Side-chain choices along a strand of a Tll0287-like protein

An exposed β-strand poses two chemical problems for a binder. Its backbone amides and carbonyls need hydrogen-bond partners in register, while its side chains, here a mixture of hydrophobic and acidic groups, need compatible neighbours. The target is a Tll0287-like domain-containing protein from Ignavibacteriota, possibly one domain of it, and the partner is a 64-residue minibinder. All structures and outcomes below are computed, and no affinity measurement supports them.

Target sequence: MKILFQSVLIILFVSLSAQSYNQNEPKVEDYRNLSMKFMGELKSILQKEIKQNGIVNAVSVCSDTAQTLTQQFAKEHNIYIKRVSAKNRNPINIPNDYESSAIQKLEKLKSEGNLKKETEFFEIVNSNGIKTVNYIKPIVTEGICLSCHGSESTISDDVKQILSNKYPEDKAVGYSIGDLRGIISISKEIK

Starting binder: MKREVFSFWRAGDDKTVDYESDEENYDLTFRLTEDGDLILISNNGKADEASLDEYKEKILSLLN

Folding the sequences together gives this model.
């Protein structure tokens, strides 16, 4: 009886350790869900601001609100996360070299007709025992985005004045539906 | 310097997995089917066919 009880404890301990290893492996779905949650929270705040205070007011406050949310989201989840673009409105959204290379590849996919809403990139780099996860999700221009990011003819004069005053180096205009607006870039060092 | 890279691209209907390992001298490219199977597209390294099944199982565990 006692010997059988000790053997059961050893088997349970080994099984628990195996489950812990599997639960710690990075999975693409976890990072896909983080990106979707992040973008959903940003869209929700922007839509609420537009509905309550109009598009002109939303433009004047939305970049600072987006930056604050991004910093809070990164801290809450203990990750690197940013929205970045080659045609950035806010200078803090300038891509690094890795992110610039990802944007170039995504532009090529778009030119080939292969940029879809489900398009994503996920990698695990293990270098000298240091493991890093990188995840990229493209941001594709939707119709509502054209009010602030469209051509000069689709952006209202009131919006243009706020953009020129607040973002004098603004490059985030001239988009069409289906264009690559930018990316969500997520990174995390494991262990 | 030991470097191992696993990469997954989803591009439209195409799902591609790349696996590189300096220690094992592997350089593999797979296509992921709709049924969840990995089909070897290229083997530019020295991976043995018998060992590929173990790597396929590891790769699939990372993708769901």
């Amino acid at each position: 009886m006692k010997i059988l009880f000790q053997s059961v404890l050893i088997i349970l301990f080994v099984s628990l350790s195996a489950q812990s290893y599997n639960q710690n492996e990075p999975k693409v779905e976890d990072y896909r869900n983080l990106s979707m949650k992040f973008m959903g929270e940003l869209k929700s705040i922007l839509q609420k601001e537009i509905k309550q205070n109009g598009i002109v007011n939303a433009v004047s406050v939305c970049s600072d609100t987006a930056q604050t949310l991004t910093q809070q989201f990164a801290k809450e989840h203990n990750i690197y996360i940013k929205r970045v673009s080659a045609k950035n409105r806010n200078p803090i959204n300038i891509p690094n070299d890795y992110e610039s290379s990802a944007i170039q590849k995504l532009e090529k996919l778009k030119s080939e007709g292969n940029l879809k809403k489900e398009t994503e990139f996920f990698e695990i780099v293990n270098s000298n025992g240091i493991k890093t996860v990188n995840y990229i999700k493209p941001i594709v221009t939707e119709g509502i985005c054209l009010s602030c990011h469209g051509s000069e003819s689709t952006i209202s004069d009131d919006v243009k004045q706020i953009l020129s005053n607040k973002y004098p180096e603004d490059k985030a205009v001239g988009y069409s539906i289906g264009d690559l607006r930018g990316i969500i870039s997520i990174s995390k060092e494991i262990k | 310097m030991k470097r191992e890279v696993f990469s997954f691209w989803r591009a439209g209907d195409d799902k591609t997995v790349d696996y590189e390992s300096d220690e094992e001298n592997y350089d593999l490219t797979f296509r992921l089917t709709e049924d969840g199977d990995l089909i070897l597209i290229s083997n530019n390294g020295k991976a043995d066919e018998a060992s590929l099944d173990e790597y396929k199982e590891k790769i699939l565990s990372l993708l769901n």

Initially, the binder's first strand pairs with target E120, F122, I124 and N126, while the end of its helix meets target E25, K27 and V28. A script chooses the swaps, all in the binder. Each mutant is compared with the parent sequence, the best design up to that point.

1. The first mutant combines F to Y at position 8 with W to A at position 9, and comes out ahead in the prediction. Binder Y8 keeps the old ring's contacts with target V28, E120 and F122. A9 still meets target F121 but gives up K105 and L109, and binder R10 no longer sits near the like charge of target R32. The large indole appears dispensable, although neither swap can claim the gain alone. Both enter the parent sequence.

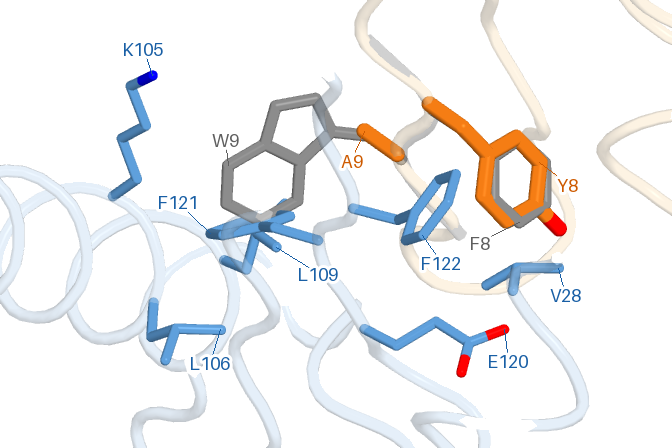
F to Y at position 8 and W to A at position 9 near target V28, L109, F121 and F122, with old side chains gray, new ones orange and target residues blue. The close-ups each come from a single predicted structure, whose polar contacts are dashed; only those that persist from model to model count as bonds in the text.

2. With E to D at position 4, R to Q at position 10 and G to S at position 12, predicted binding is greatly reduced. The original residues form backbone hydrogen bonds with target N126, E120 and N114, respectively, but the mutant cannot be placed reliably. Glycine permits loop conformations that serine disfavours, which is one possible cause. The parent sequence stands.

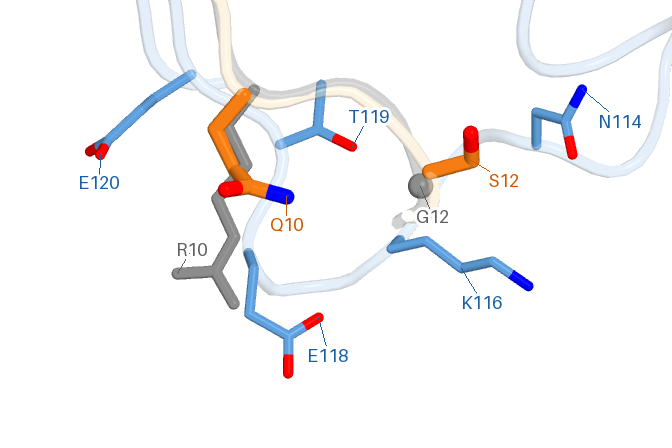
R to Q at position 10 and G to S at position 12, with target N114, E118 and E120.

3. Swapping V to T at position 5, D to K at position 27 and L to V at position 62 leaves predicted binding essentially unchanged. Binder T5 only grazes target V125, which binder R3 now contacts. V62 trades target P26 for F122 and keeps its backbone bond to V28. Binder position 27 has no lasting target contact with either charge. None of these swaps is retained.

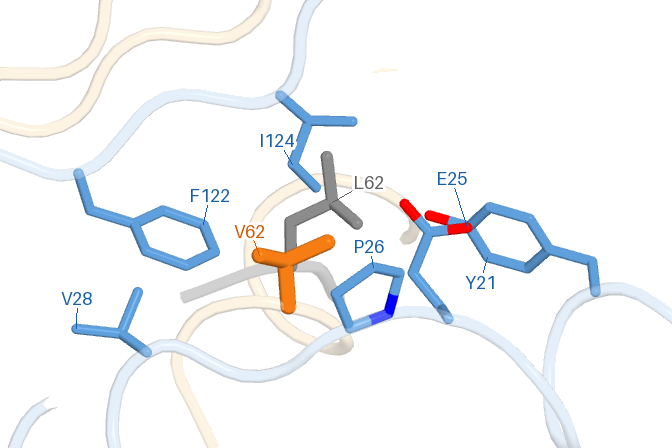
L to V at position 62, with target E25, P26, V28, F122 and I124.

4. S to W at position 7, together with N to Q at position 64, puts the mutant far behind in the prediction. Binder W7 lies against target E123, which serine hardly reached, while position 64 stays peripheral and binder L63 gains target V28. The added contacts do not explain the loss, though an indole may be a poor neighbour for a carboxylate. Both swaps are dropped.

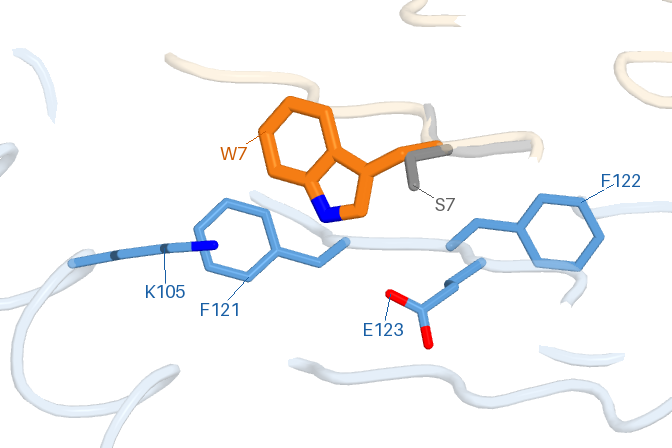
S to W at position 7, with target F121, F122 and E123.

5. Predicted binding falls sharply with K to N at position 2 and G to N at position 12. In the parent sequence, these residues hydrogen-bond through their backbones to target N128 and N114, at opposite ends of the paired strand. The mutant has no dependable pose, so damage at one end cannot be distinguished from damage at the other. It is set aside.

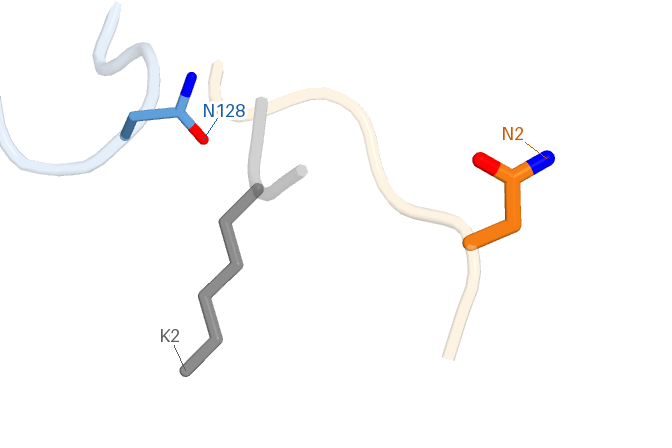
K to N at position 2 beside target N128, with the mutant overlaid on the parent's pose.

6. A mutant with M to Q at position 1 and G to L at position 12 also comes out far behind in the prediction. Binder Q1 loses only a marginal contact with target N128. L12 rests against target N114 and K116 but lacks glycine's backbone bond to N114, and binder R10 again approaches target R32. A side chain here plausibly distorts the loop, consistent with the serine and asparagine mutants. The parent sequence is kept.

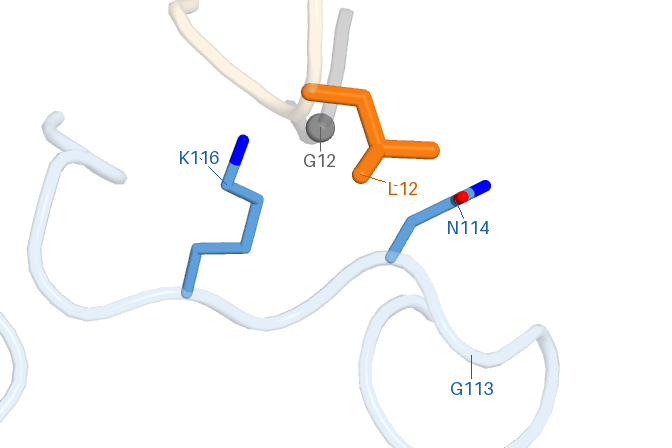
G to L at position 12, with target G113, N114 and K116.

7. The swaps A to M at position 9, L to W at position 62 and L to V at position 63 greatly reduce predicted binding. Previously, binder A9 met target F121, L62 lay against target E25, P26 and I124, and L63 brushed target V28. No trustworthy pose emerges. Crowding by tryptophan is conceivable but unproven, and the mutant is discarded.

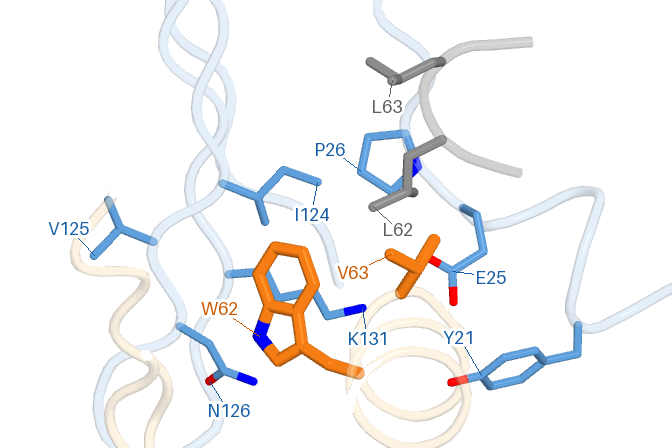
L to W at position 62 and L to V at position 63 near target E25, P26 and I124, superposed on the parent's pose.

8. When E to N at position 4 accompanies Y to V at position 8 and R to K at position 10, the mutant falls far behind in the prediction. Its placement is uncertain. Valine suits a strand but probably cannot cover target V28, E120 and F122 as binder Y8 does. The other swaps also alter residues paired with the target backbone and may contribute. Nothing is carried forward.

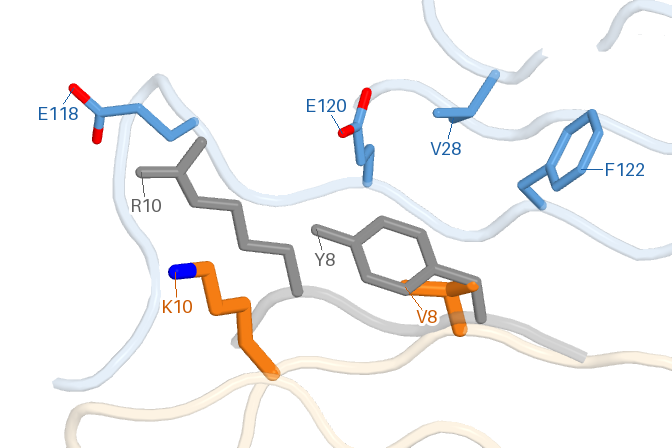
Y to V at position 8 and R to K at position 10 near target V28, E118, E120 and F122, overlaid on the parent's pose.

9. Y to W at position 8 and A to L at position 11 together bring a large reduction in predicted binding. Both enlarge binder side chains already touching the target, Y8 at V28, E120 and F122, and A11 at L109. Either could overfill its space, but the modelled pose is too uncertain to tell. The parent sequence remains.

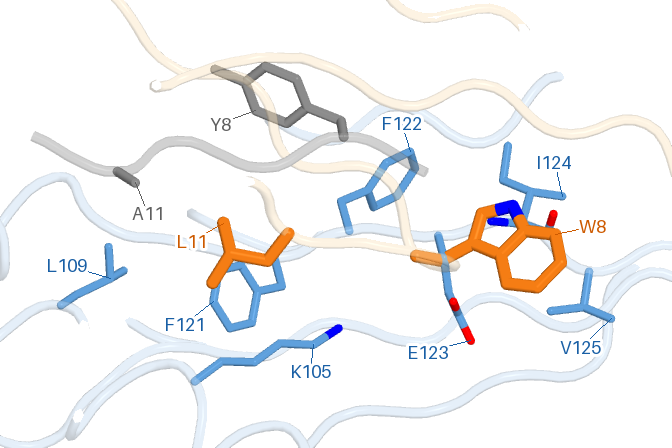
Y to W at position 8 and A to L at position 11, laid onto the parent's pose, with target L109, F121 and F122.

10. With V to F at position 5 and F to G at position 6, the mutant trails by a wide margin in the prediction. Binder V5 had contacted target V125, and F6 had covered target F122 and I124. No reliable complex is obtained. Glycine removes that cover and has a low strand propensity, so it may loosen the backbone pairing with target I124. Neither swap is kept.

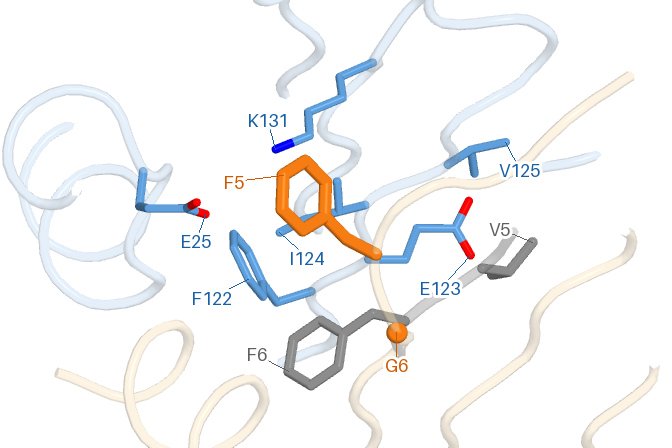
V to F at position 5 and F to G at position 6, superposed on the parent's pose, with target F122, I124 and V125.

11. For Y to M at position 8 with S to Q at position 61, predicted binding is much reduced. Binder M8 preserves tyrosine's target partners, and R10 gains a salt bridge with target E120, though it also nears R32. Binder Q61 loses the backbone hydrogen bond to target K27, and L62 leaves target E25. A looser helix end or the missing flat ring could outweigh the new ion pair. The mutant is not adopted.

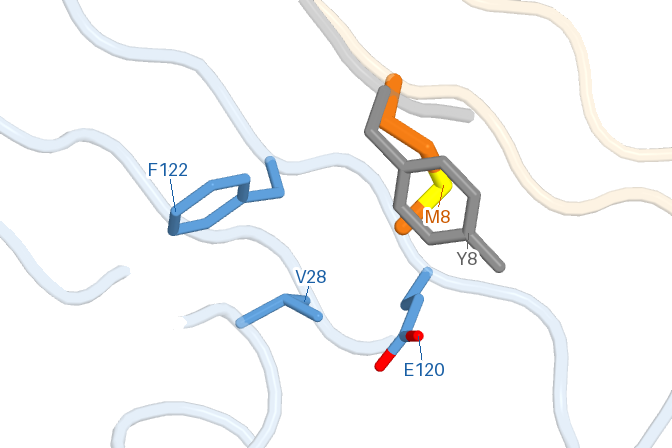
Y to M at position 8, with target V28, E120 and F122.

12. Combining E to D at position 4, V to I at position 5 and F to A at position 6 lowers predicted binding steeply. The original residues adjoin target N126, V125 and I124, whereas the mutant finds no well-defined placement. Like glycine, alanine offers little hydrophobic surface or strand preference at position 6, although aspartate is also a poor strand former. The parent sequence is retained.

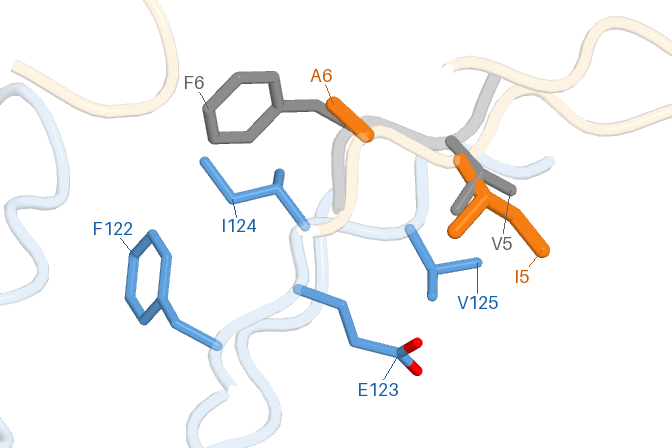
F to A at position 6 and V to I at position 5, with target F122, I124 and V125.

13. R to H at position 10 with L to Y at position 62 improves predicted binding. Binder H10 keeps the contact with target E118 and the pairing with E120, and adds a hydrogen bond to the E118 backbone. Y62 retains leucine's contacts with target E25, P26 and I124. The new bond and the broader ring may each help, but are not tested separately. This mutant becomes the parent sequence.

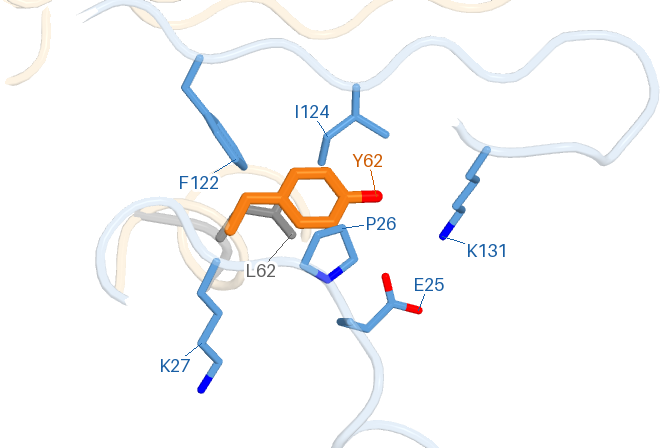
L to Y at position 62, with target E25, P26, I124 and K131.

14. Predicted binding is about the same after S to R at position 7 and Y to V at position 62. Binder R7 forms a salt bridge with target E123. V62 keeps the backbone bond to target V28 but exchanges E25, P26 and I124 for F122. A favourable charge pair may be offsetting the smaller side chain at the helix end. The parent sequence stays.

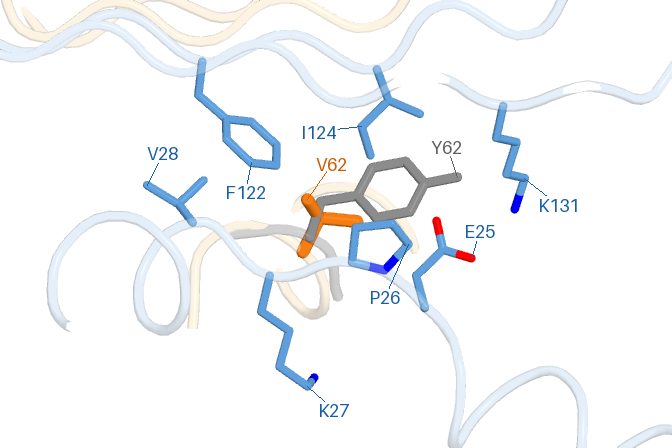
Y to V at position 62, with target E25, P26, V28, F122 and I124.

15. The mutant carrying R to I at position 3 and N to Q at position 64 finishes far behind in the prediction. Binder R3 only skims target V125, N126 and S127, and N64 only brushes target E29. Such light contacts do not account for the loss of a credible pose. Both swaps are abandoned.

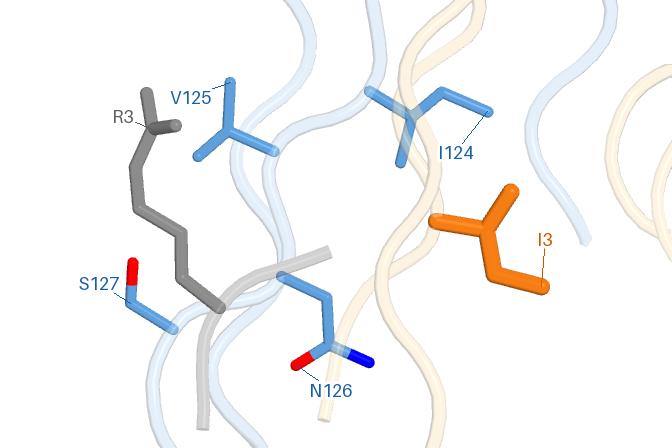
R to I at position 3 near target V125, N126 and S127, overlaid on the parent's pose.

16. Pairing V to I at position 5 with Y to V at position 62 reduces predicted binding. Binder I5 meets target V125 just as valine did. V62 touches target F122 and I124 but gives up E25 and P26. With no R7 salt bridge to compensate, losing the ring may now show as a cost, though isoleucine could share the blame. The parent sequence is unaltered.

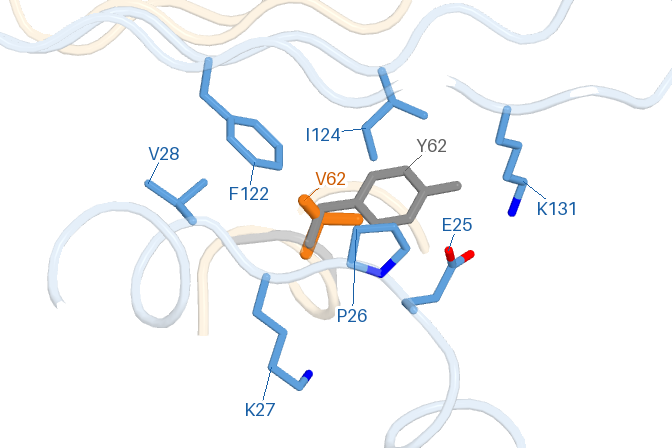
Y to V at position 62, with target P26, F122 and I124 among its neighbours.

17. With V to T at position 5, F to I at position 6 and S to R at position 7, the mutant comes out ahead in the prediction. Binder R7 forms the salt bridge with target E123, and Y62 gains a hydrogen bond to target K131. Binder R3 takes over target V125 as T5 loosens its contact. I6 loses the ring's contacts with target F122 and I124 but keeps the backbone pairing, perhaps because β-branched residues favour strands. No swap is isolated, and all three are kept.

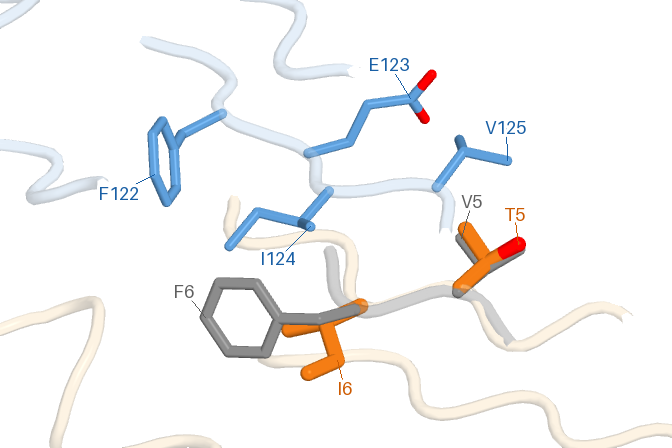
F to I at position 6 and V to T at position 5, with target F122, E123, I124 and V125.

This last mutant is the best overall, with a confidently modelled interface and predicted binding far better than that of the starting design.

Final binder: MKRETIRYAHAGDDKTVDYESDEENYDLTFRLTEDGDLILISNNGKADEASLDEYKEKILSYLN

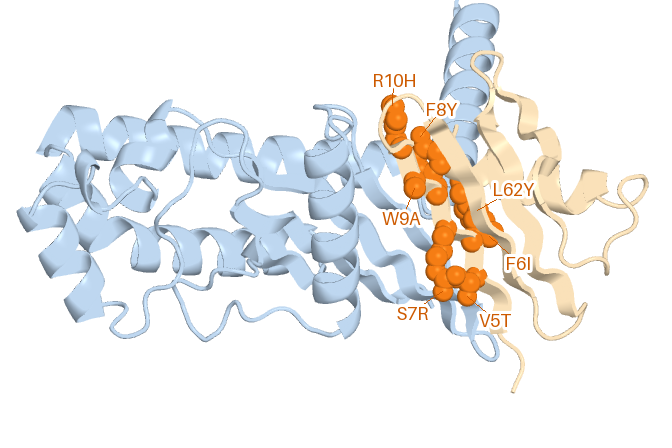
The final complex, with the target pale blue, the binder pale orange and side chains that differ from the start as orange spheres.

The predictions favour a binder whose backbone pairs along this site, with positions 2, 4, 6, 8, 10 and 12 bonded to target N128, N126, I124, F122, E120 and N114. On that strand they favour isoleucine or phenylalanine at position 6, arginine at 7 opposite target E123, tyrosine at 8 over target V28 and F122, and histidine at 10 beside target E118. Alanine suffices at positions 9 and 11, and glycine is preferred at 12. At the helix end, they favour binder S61 bonded to target K27, and a tyrosine at 62 that reaches target P26, I124 and K131.

The predictions disfavour mutants with any tested replacement of binder G12, glycine or alanine at position 6, valine or methionine at 8, tryptophan at 7, 8 or 62, or changes to E4 or N64. Because every swap comes with others, these preferences are inferences from combinations.